Minibinder design against a euryarchaeal PIN domain protein

The target is a PIN domain-containing protein from Euryarchaeota, and the sequence used may be a single domain of it.

Target sequence: MKLVLDTNILFSALIAGGKTRKLIITGNHDLHAPEYTFTELENHQDEIEKKTKLDKSDLQLLLNIILEQINITPKPEFENQLPKAEKTMGEVDPDDVPFLALALHLKADIWSDDKHFQKQGKVNVWKTPELIKHLNIK

The starting binder has 81 residues: SKREKAAKKLEQIYEKMDVLFSLLFQFMRSVEEDEDDEDDDDDDDDDRRARRRRKREIYYELKELLREKYRRQIRRVMRML

Computed backbone of the complex, before any changes:
């Protein structure tokens, strides 16, 4: 199953850990995120450091372990899908546009707990509890 | 052949394991270094203890998750043979 993660799933894996971190590491999925994910991580770096209570070097090590499970796709590879994604999601949440564009490009589903992705019908969306149930992860 | 495909998959699994356990080993050394900083009785003592506990919890969780992941992947390849 190909899945595009939204950034809040990644934040959950970094901060809370729990089933989200387990699902990323031990889940048998083809996980993807757009290059824009790095921009969002940088914009929230101080919040992540504060909430994890890890120093910068330890947070980077944790992030590197998690990112090894994820394929980061450069913008040029899915750029031709941005106009369609903008038309679909641009007024709902412009920050979701790169994630929808990547999902269209890969013919992938989206992994997100955000209600914004439920307002579109172009791709299937999995919430974390639904993924856990589908994969029979305890 | 079937054996050649399995050998290539095992090689890919072991290459990924080497990267991830190297990162985990670096994280483990950070946990051990914090344990050497046992208490100065300053105001941040509870925060330091909480950080050390969280680092230790993360390390052991990641270790078990990575072991489980690669045990499953290796077992799957062995079933192909």
């Amino acid at each position: 199953m190909k899945l595009v993660l939204d950034t809040n799933i990644l934040f959950s894996a970094l901060i809370a850990g729990g089933k989200t971190r387990k699902l990323i590491i031990t889940g048998n999925h083809d996980l993807h995120a757009p290059e824009y994910t790095f921009t969002e991580l940088e914009n929230h770096q101080d919040e992540i450091e504060k909430k994890t209570k890890l120093d910068k070097s330890d947070l980077q090590l944790l992030l590197n372990i998690i990112l090894e499970q994820i394929n980061i796709t450069p913008k040029p590879e899915f750029e031709n899908q941005l106009p369609k994604a903008e038309k679909t999601m641009g007024e709902v949440d412009p920050d979701d546009v790169p994630f929808l564009a990547l999902a269209l490009h890969l013919k992938a589903d989206i992994w997100s707990d955000d209600k914004h992705f439920q307002k579109q019908g172009k791709v299937n969306v999995w919430k974390t509890p639904e993924l856990i149930k589908h994969l029979n992860i305890k | 052949s079937k054996r050649e495909k399995a050998a290539k998959k095992l090689e890919q699994i072991y290459e990924k394991m080497d990267v991830l356990f190297s990162l985990l080993f670096q994280f483990m050394r950070s946990v051990e270094e914090d344990e050497d900083d046992e208490d100065d009785d300053d105001d941040d003592d509870d925060d330091r203890r909480a950080r050390r506990r969280r680092k230790r919890e993360i390390y052991y969780e990641l270790k078990e998750l990575l072991r489980e992941k690669y045990r499953r992947q290796i077992r799957r390849v062995m079933r192909m043979l």

The target site is mostly helical. It has a hydrophobic patch formed by I25, L54, L61, L62 and I65, bordered by basic R21, K22 and K53 and acidic D55, D58 and E68. The binder meets it with two helices. Helix 1 runs past target E68, I65, L61 and D58, and helix 2 past target L54, R21 and I25. All mutations are in the binder. Every structure and binding effect described here is a computational prediction, not a measurement.

Trial 1. Incorporating E61->V, E68->R and R72->F is predicted to reduce affinity sharply. Binder E61 forms a salt bridge with target R21, whereas valine makes no steady contact. Binder E68 only grazes target K22 and T26, and arginine there puts a positive charge beside K22. Position 72 stays peripheral. Losing an attraction and adding a repulsion plausibly both hurt, though their shares are unknown.

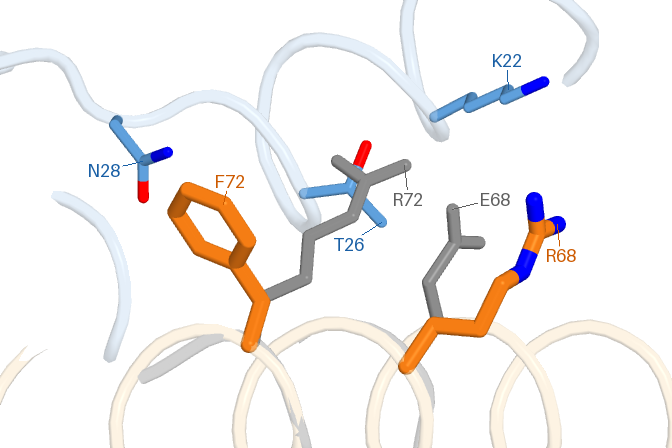
E68->R and R72->F near target K22, T26 and N28, with old side chains in gray, new ones in orange and target residues in blue. Only one of the repeated predictions is pictured each time, with dashes for its possible hydrogen bonds; only those that persist from model to model count as bonds in the text.

Trial 2. The binder with K69->I should bind less avidly than the best design so far, still the starting one. The lysine rests on target I25 and hydrogen-bonds to both the I25 backbone and target Q69. Isoleucine packs against target I25 and T26 but cannot donate either bond, which suggests that the lysine's polar tip matters here.

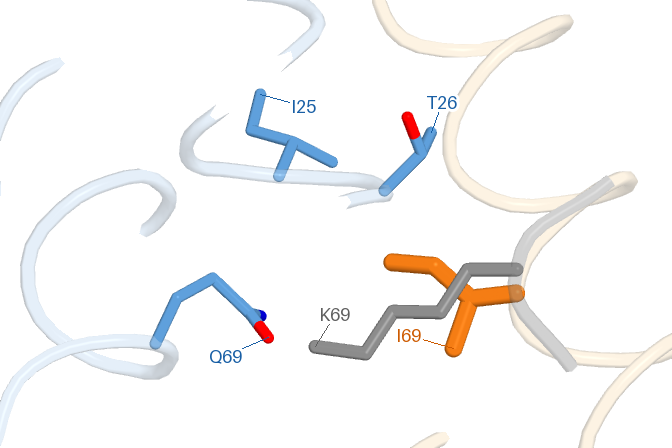
K69->I with target I25, T26 and Q69.

Trial 3. The binder carrying L20->V, I58->V and L62->K shows a large predicted loss of affinity, and no reliable bound structure emerges. Beforehand, binder L20 lies against target I65 and E68, binder I58 against target L54, and binder L62 against target R21, L62 and I65. The valines shorten two packing side chains, while the lysine brings a charge to a largely nonpolar spot near R21. That charge is a likely culprit, but it is not tested alone.

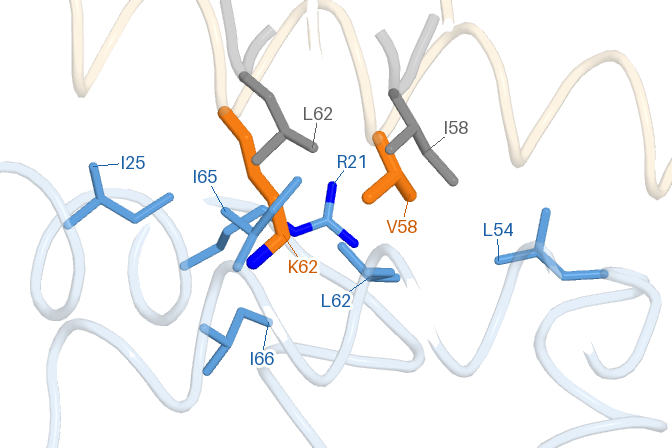
L62->K and I58->V, laid onto the earlier design's pose, with target R21, I25, L54, L62 and I65.

Trial 4. The L66->I variant is set against the best design so far, and its predicted binding is superior. The leucine only brushes target I25 and Q69, and the isoleucine is just as loosely placed by target I25 and I65. Elsewhere, binder L62 stops packing against target R21, and binder K69 against target I25. The contacts do not explain the gain. I66 is carried forward.

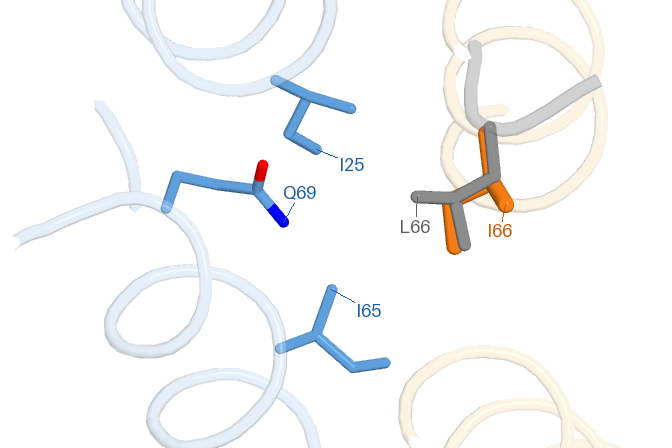
L66->I with target I25, I65 and Q69.

Trial 5. Together, K55->V and I66->L make for a better binder in the model. Valine gives up the lysine's salt bridge to target D58 and only lightly touches target L54 and D58. However, binder R51 now pairs with both target D55 and D58, perhaps because the shorter neighbor leaves it room. The restored L66 packs against target I25, and binder L24 reaches target I65. Both mutations are kept, so the best design so far is the starting sequence with V55.

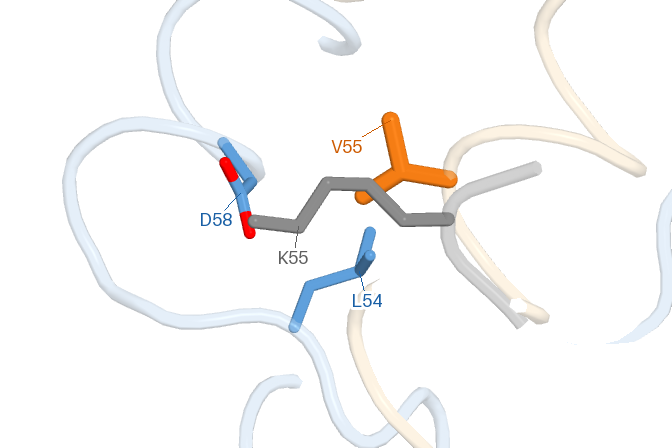
K55->V with target L54 and D58.

Trial 6. Introducing V19->A and F27->V is expected to lower affinity greatly. Binder V19 skims target E68, and alanine has no lasting contact. Binder F27 spans target D58 and L61, while the smaller valine touches target L61 and L62. Packing also disappears between binder L23 and target N64, and around target L54. The smaller side chains probably fill the interface less well.

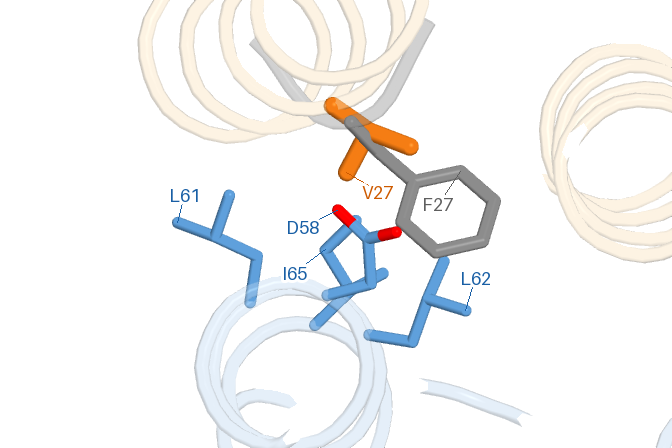
F27->V with target D58, L61, L62 and I65.

Trial 7. With R51->H, the binder should bind far less avidly than the best design so far. The arginine lies against target D55 and D58 and forms salt bridges with both. Histidine manages a hydrogen bond to D58 and some packing on target L54, but it is shorter and mostly uncharged. This acidic pair appears to favor a full positive charge nearby.

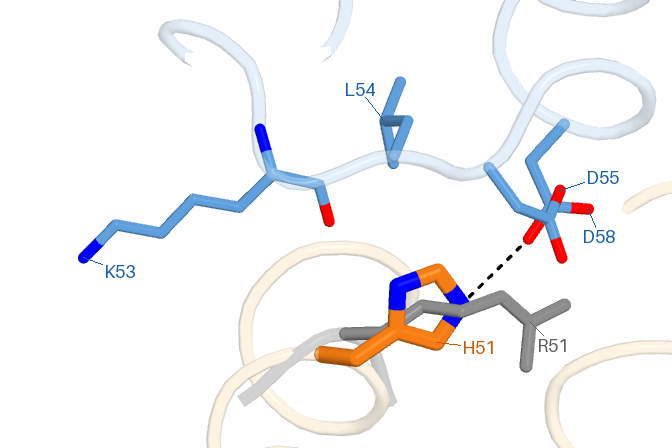
R51->H with target K53, L54, D55 and D58.

Trial 8. The binder carrying R54->Q and L65->K suffers a steep loss of predicted affinity and cannot be placed on the target with confidence. Binder R54 had hydrogen-bonded to the backbone of target T52 and rested on target K53 and L54, contacts that the shorter glutamine may not reach. Binder L65 had nestled among target R21, K22, I25 and T26, where lysine would face two like charges. Either change could be responsible.

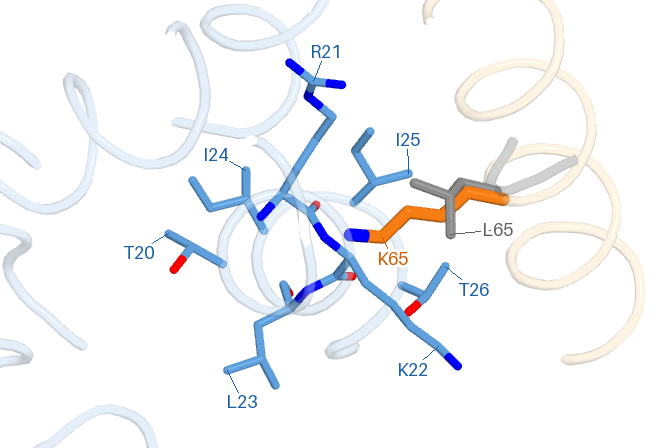
L65->K, laid onto the earlier design's pose, with target R21, K22, I25 and T26.

Trial 9. When the variant with E61->H, L65->E and L66->W is compared with the best design so far, its modelled binding is far inferior, with no dependable pose. Histidine cannot replace the salt bridge from binder E61 to target R21, and tryptophan is much bulkier than the leucine lying against target I25. Glutamate at 65 might seem to suit target R21 and K22, but it removes a nonpolar partner for I25. Variants with either charge at 65 thus fare badly, hinting that the position needs hydrophobic packing, though both carry other mutations.

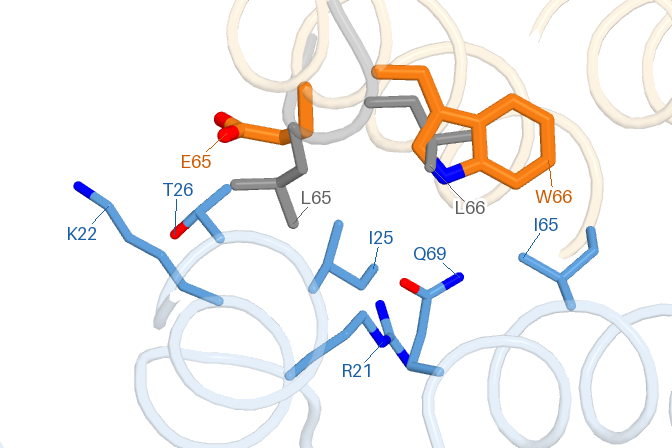
L65->E and L66->W, laid onto the earlier design's pose, with target R21, K22, I25 and T26.

Trial 10. Against the target, F27->Y, R54->K and E68->K make for a much worse predicted binder. Tyrosine keeps the phenylalanine's contacts with target D58 and L61. Lysine at 54 retains the hydrogen bond to the target T52 backbone but loses the packing on target K53 and L54. Lysine at 68 sits near target K22, repeating the like-charge pairing of trial 1. Thinner packing and repulsion may both contribute.

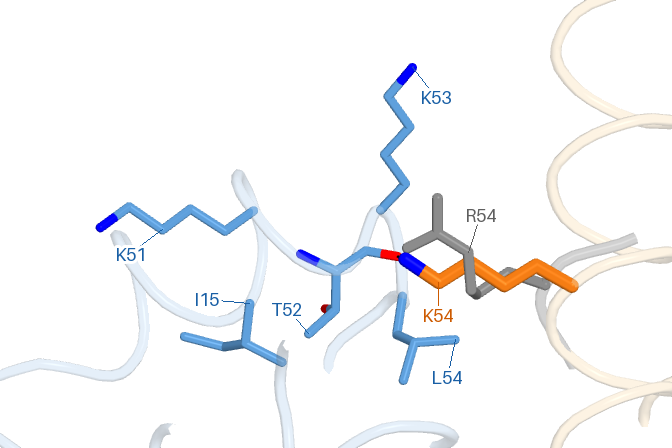
R54->K with target I15, T52, K53 and L54.

Trial 11. Incorporating R51->E and L62->Y is predicted to cut affinity drastically, leaving no credible complex. Glutamate would turn the salt bridges with target D55 and D58 into repulsions. Tyrosine is larger and more polar than the leucine that fits against target R21 and I65, and may be hard to accommodate. The two effects cannot be separated here.

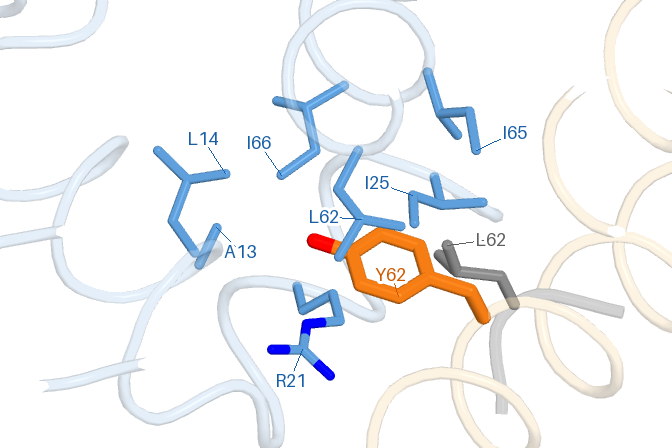
L62->Y, laid onto the earlier design's pose, with target R21, I25, L62 and I65.

Trial 12. The binder with D34->K, I58->V and Y70->F should bind more avidly than the best design so far. Binder D34 has no steady contact, whereas lysine forms salt bridges with target D55 and D58, taking over from binder R51. V58 keeps touching target L62 but lets go of target L54, and position 70 stays off the interface. Binder K16 also gains a salt bridge with target E68, and binder F27 reaches target L62. The charge reversal is the most plausible source of the gain, although it is not isolated. All three mutations are carried forward, so valine at 58, also present in trial 3, is tolerated in this setting.

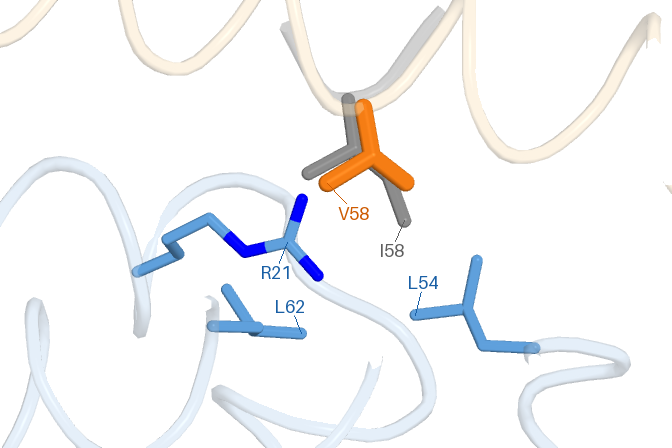
I58->V with target R21, L54 and L62.

Trial 13. Relative to the best design so far, the binder carrying K16->N and V55->F shows a large drop in computed affinity. Binder K16 holds target E68 through a salt bridge and a hydrogen bond to its backbone, and the short, neutral asparagine keeps neither. Phenylalanine at 55 touches target L54 and D58, just as valine now does. The contacts point to the lost lysine, though the added bulk may also cost something.

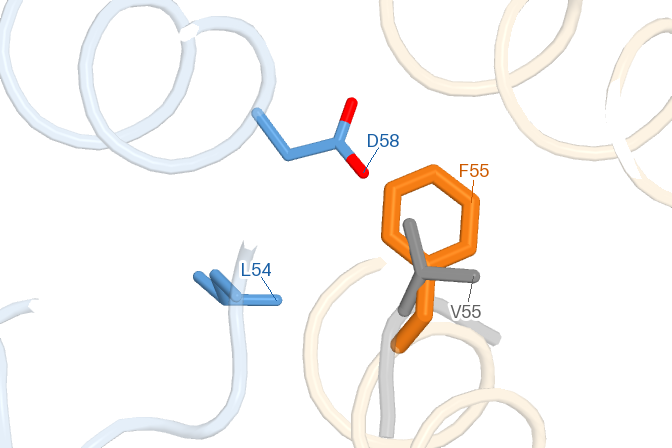
V55->F with target L54 and D58.

Trial 14. The variant with V19->I and D47->E is set against the best design so far, and its predicted binding is about the same. Isoleucine leans on target E68 as valine does, and neither acidic residue at 47 makes steady contact. These conservative mutations are not carried forward.

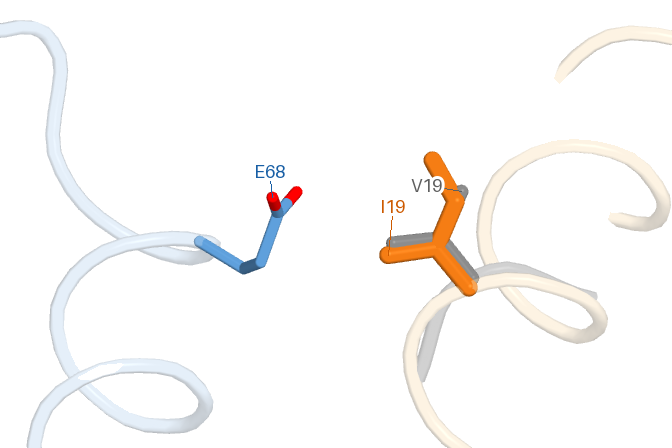
V19->I with target E68.

Trial 15. In the model, K16->H and L20->Y make for a far worse binder. Histidine, like asparagine in trial 13, loses both links to target E68. Tyrosine at 20 still touches E68, but trades the leucine's hydrophobic contact with target I65 for packing and a hydrogen bond with target Q69. The shared loss at 16 strengthens the case for lysine there without proving it.

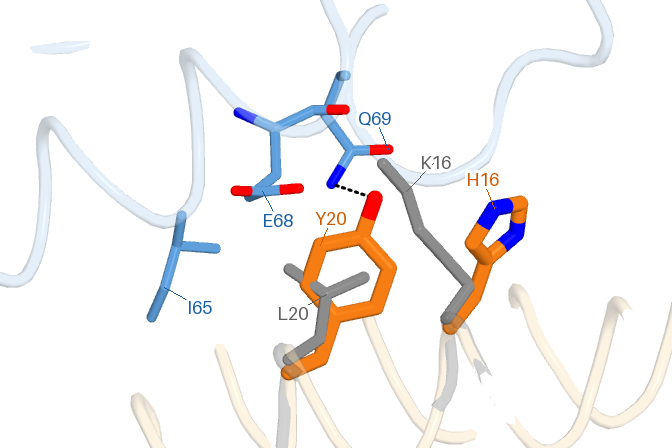
L20->Y and K16->H with target I65, E68 and Q69.

Trial 16. Introducing R51->E alone is expected to reduce affinity severely, and the model finds no convincing bound pose. By now binder R51 only grazes target K53, so lost contacts do not account for the result. Glutamate probably brings negative charge too close to target D55 and D58. Together with trials 7 and 11, this suggests that charge at 51 matters even without a direct salt bridge.

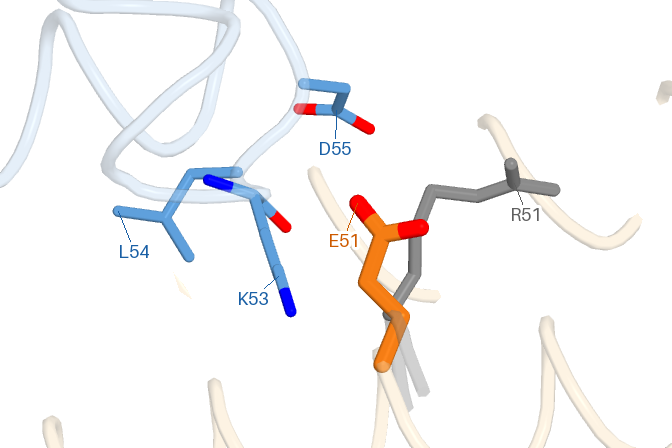
R51->E, laid onto the earlier design's pose, with target K53, L54 and D55.

The best design overall comes from trial 12 and differs from the start by D34->K, K55->V, I58->V and Y70->F. It is predicted to bind far better than the starting design, with a confidently modelled interface.

Final sequence: SKREKAAKKLEQIYEKMDVLFSLLFQFMRSVEEKEDDEDDDDDDDDDRRARRRRVREVYYELKELLREKFRRQIRRVMRML

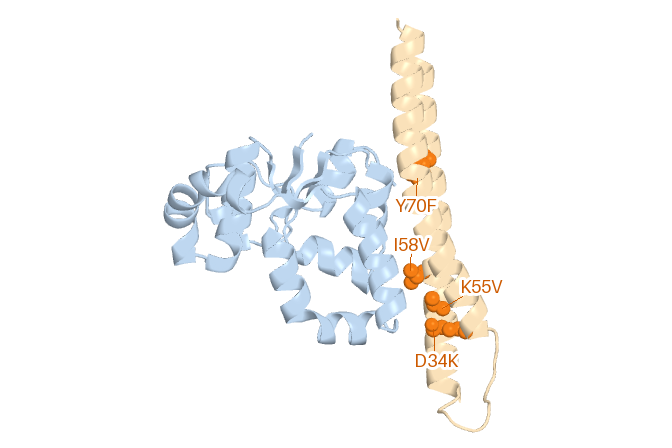
The final complex, with the target in pale blue, the binder in pale orange and side chains that differ from the start as orange spheres.

The predictions favor a hydrophobic center with charges matched around its edge. Binder L20, L23, F27 and L62 cover target L61, L62 and I65, while binder L65 sits against target I25 and its neighbors. Valine serves at binder positions 55 and 58. At the edge, the models favor positive K34 and R51 on the side of target D55 and D58, K16 at target E68, and negative E61 at target R21. Long donors also suit the target's exposed backbone, with binder R54 reaching I15 and T52, and binder K69 reaching I25.

The clearest things to avoid, each tested alone, are histidine or glutamate at binder position 51 and isoleucine at 69. Evidence from combined mutations also argues against a positive charge at 68 beside target K22, charged residues at 62 or 65, losing K16 or E61, shrinking F27, and tyrosine at 20 or 62.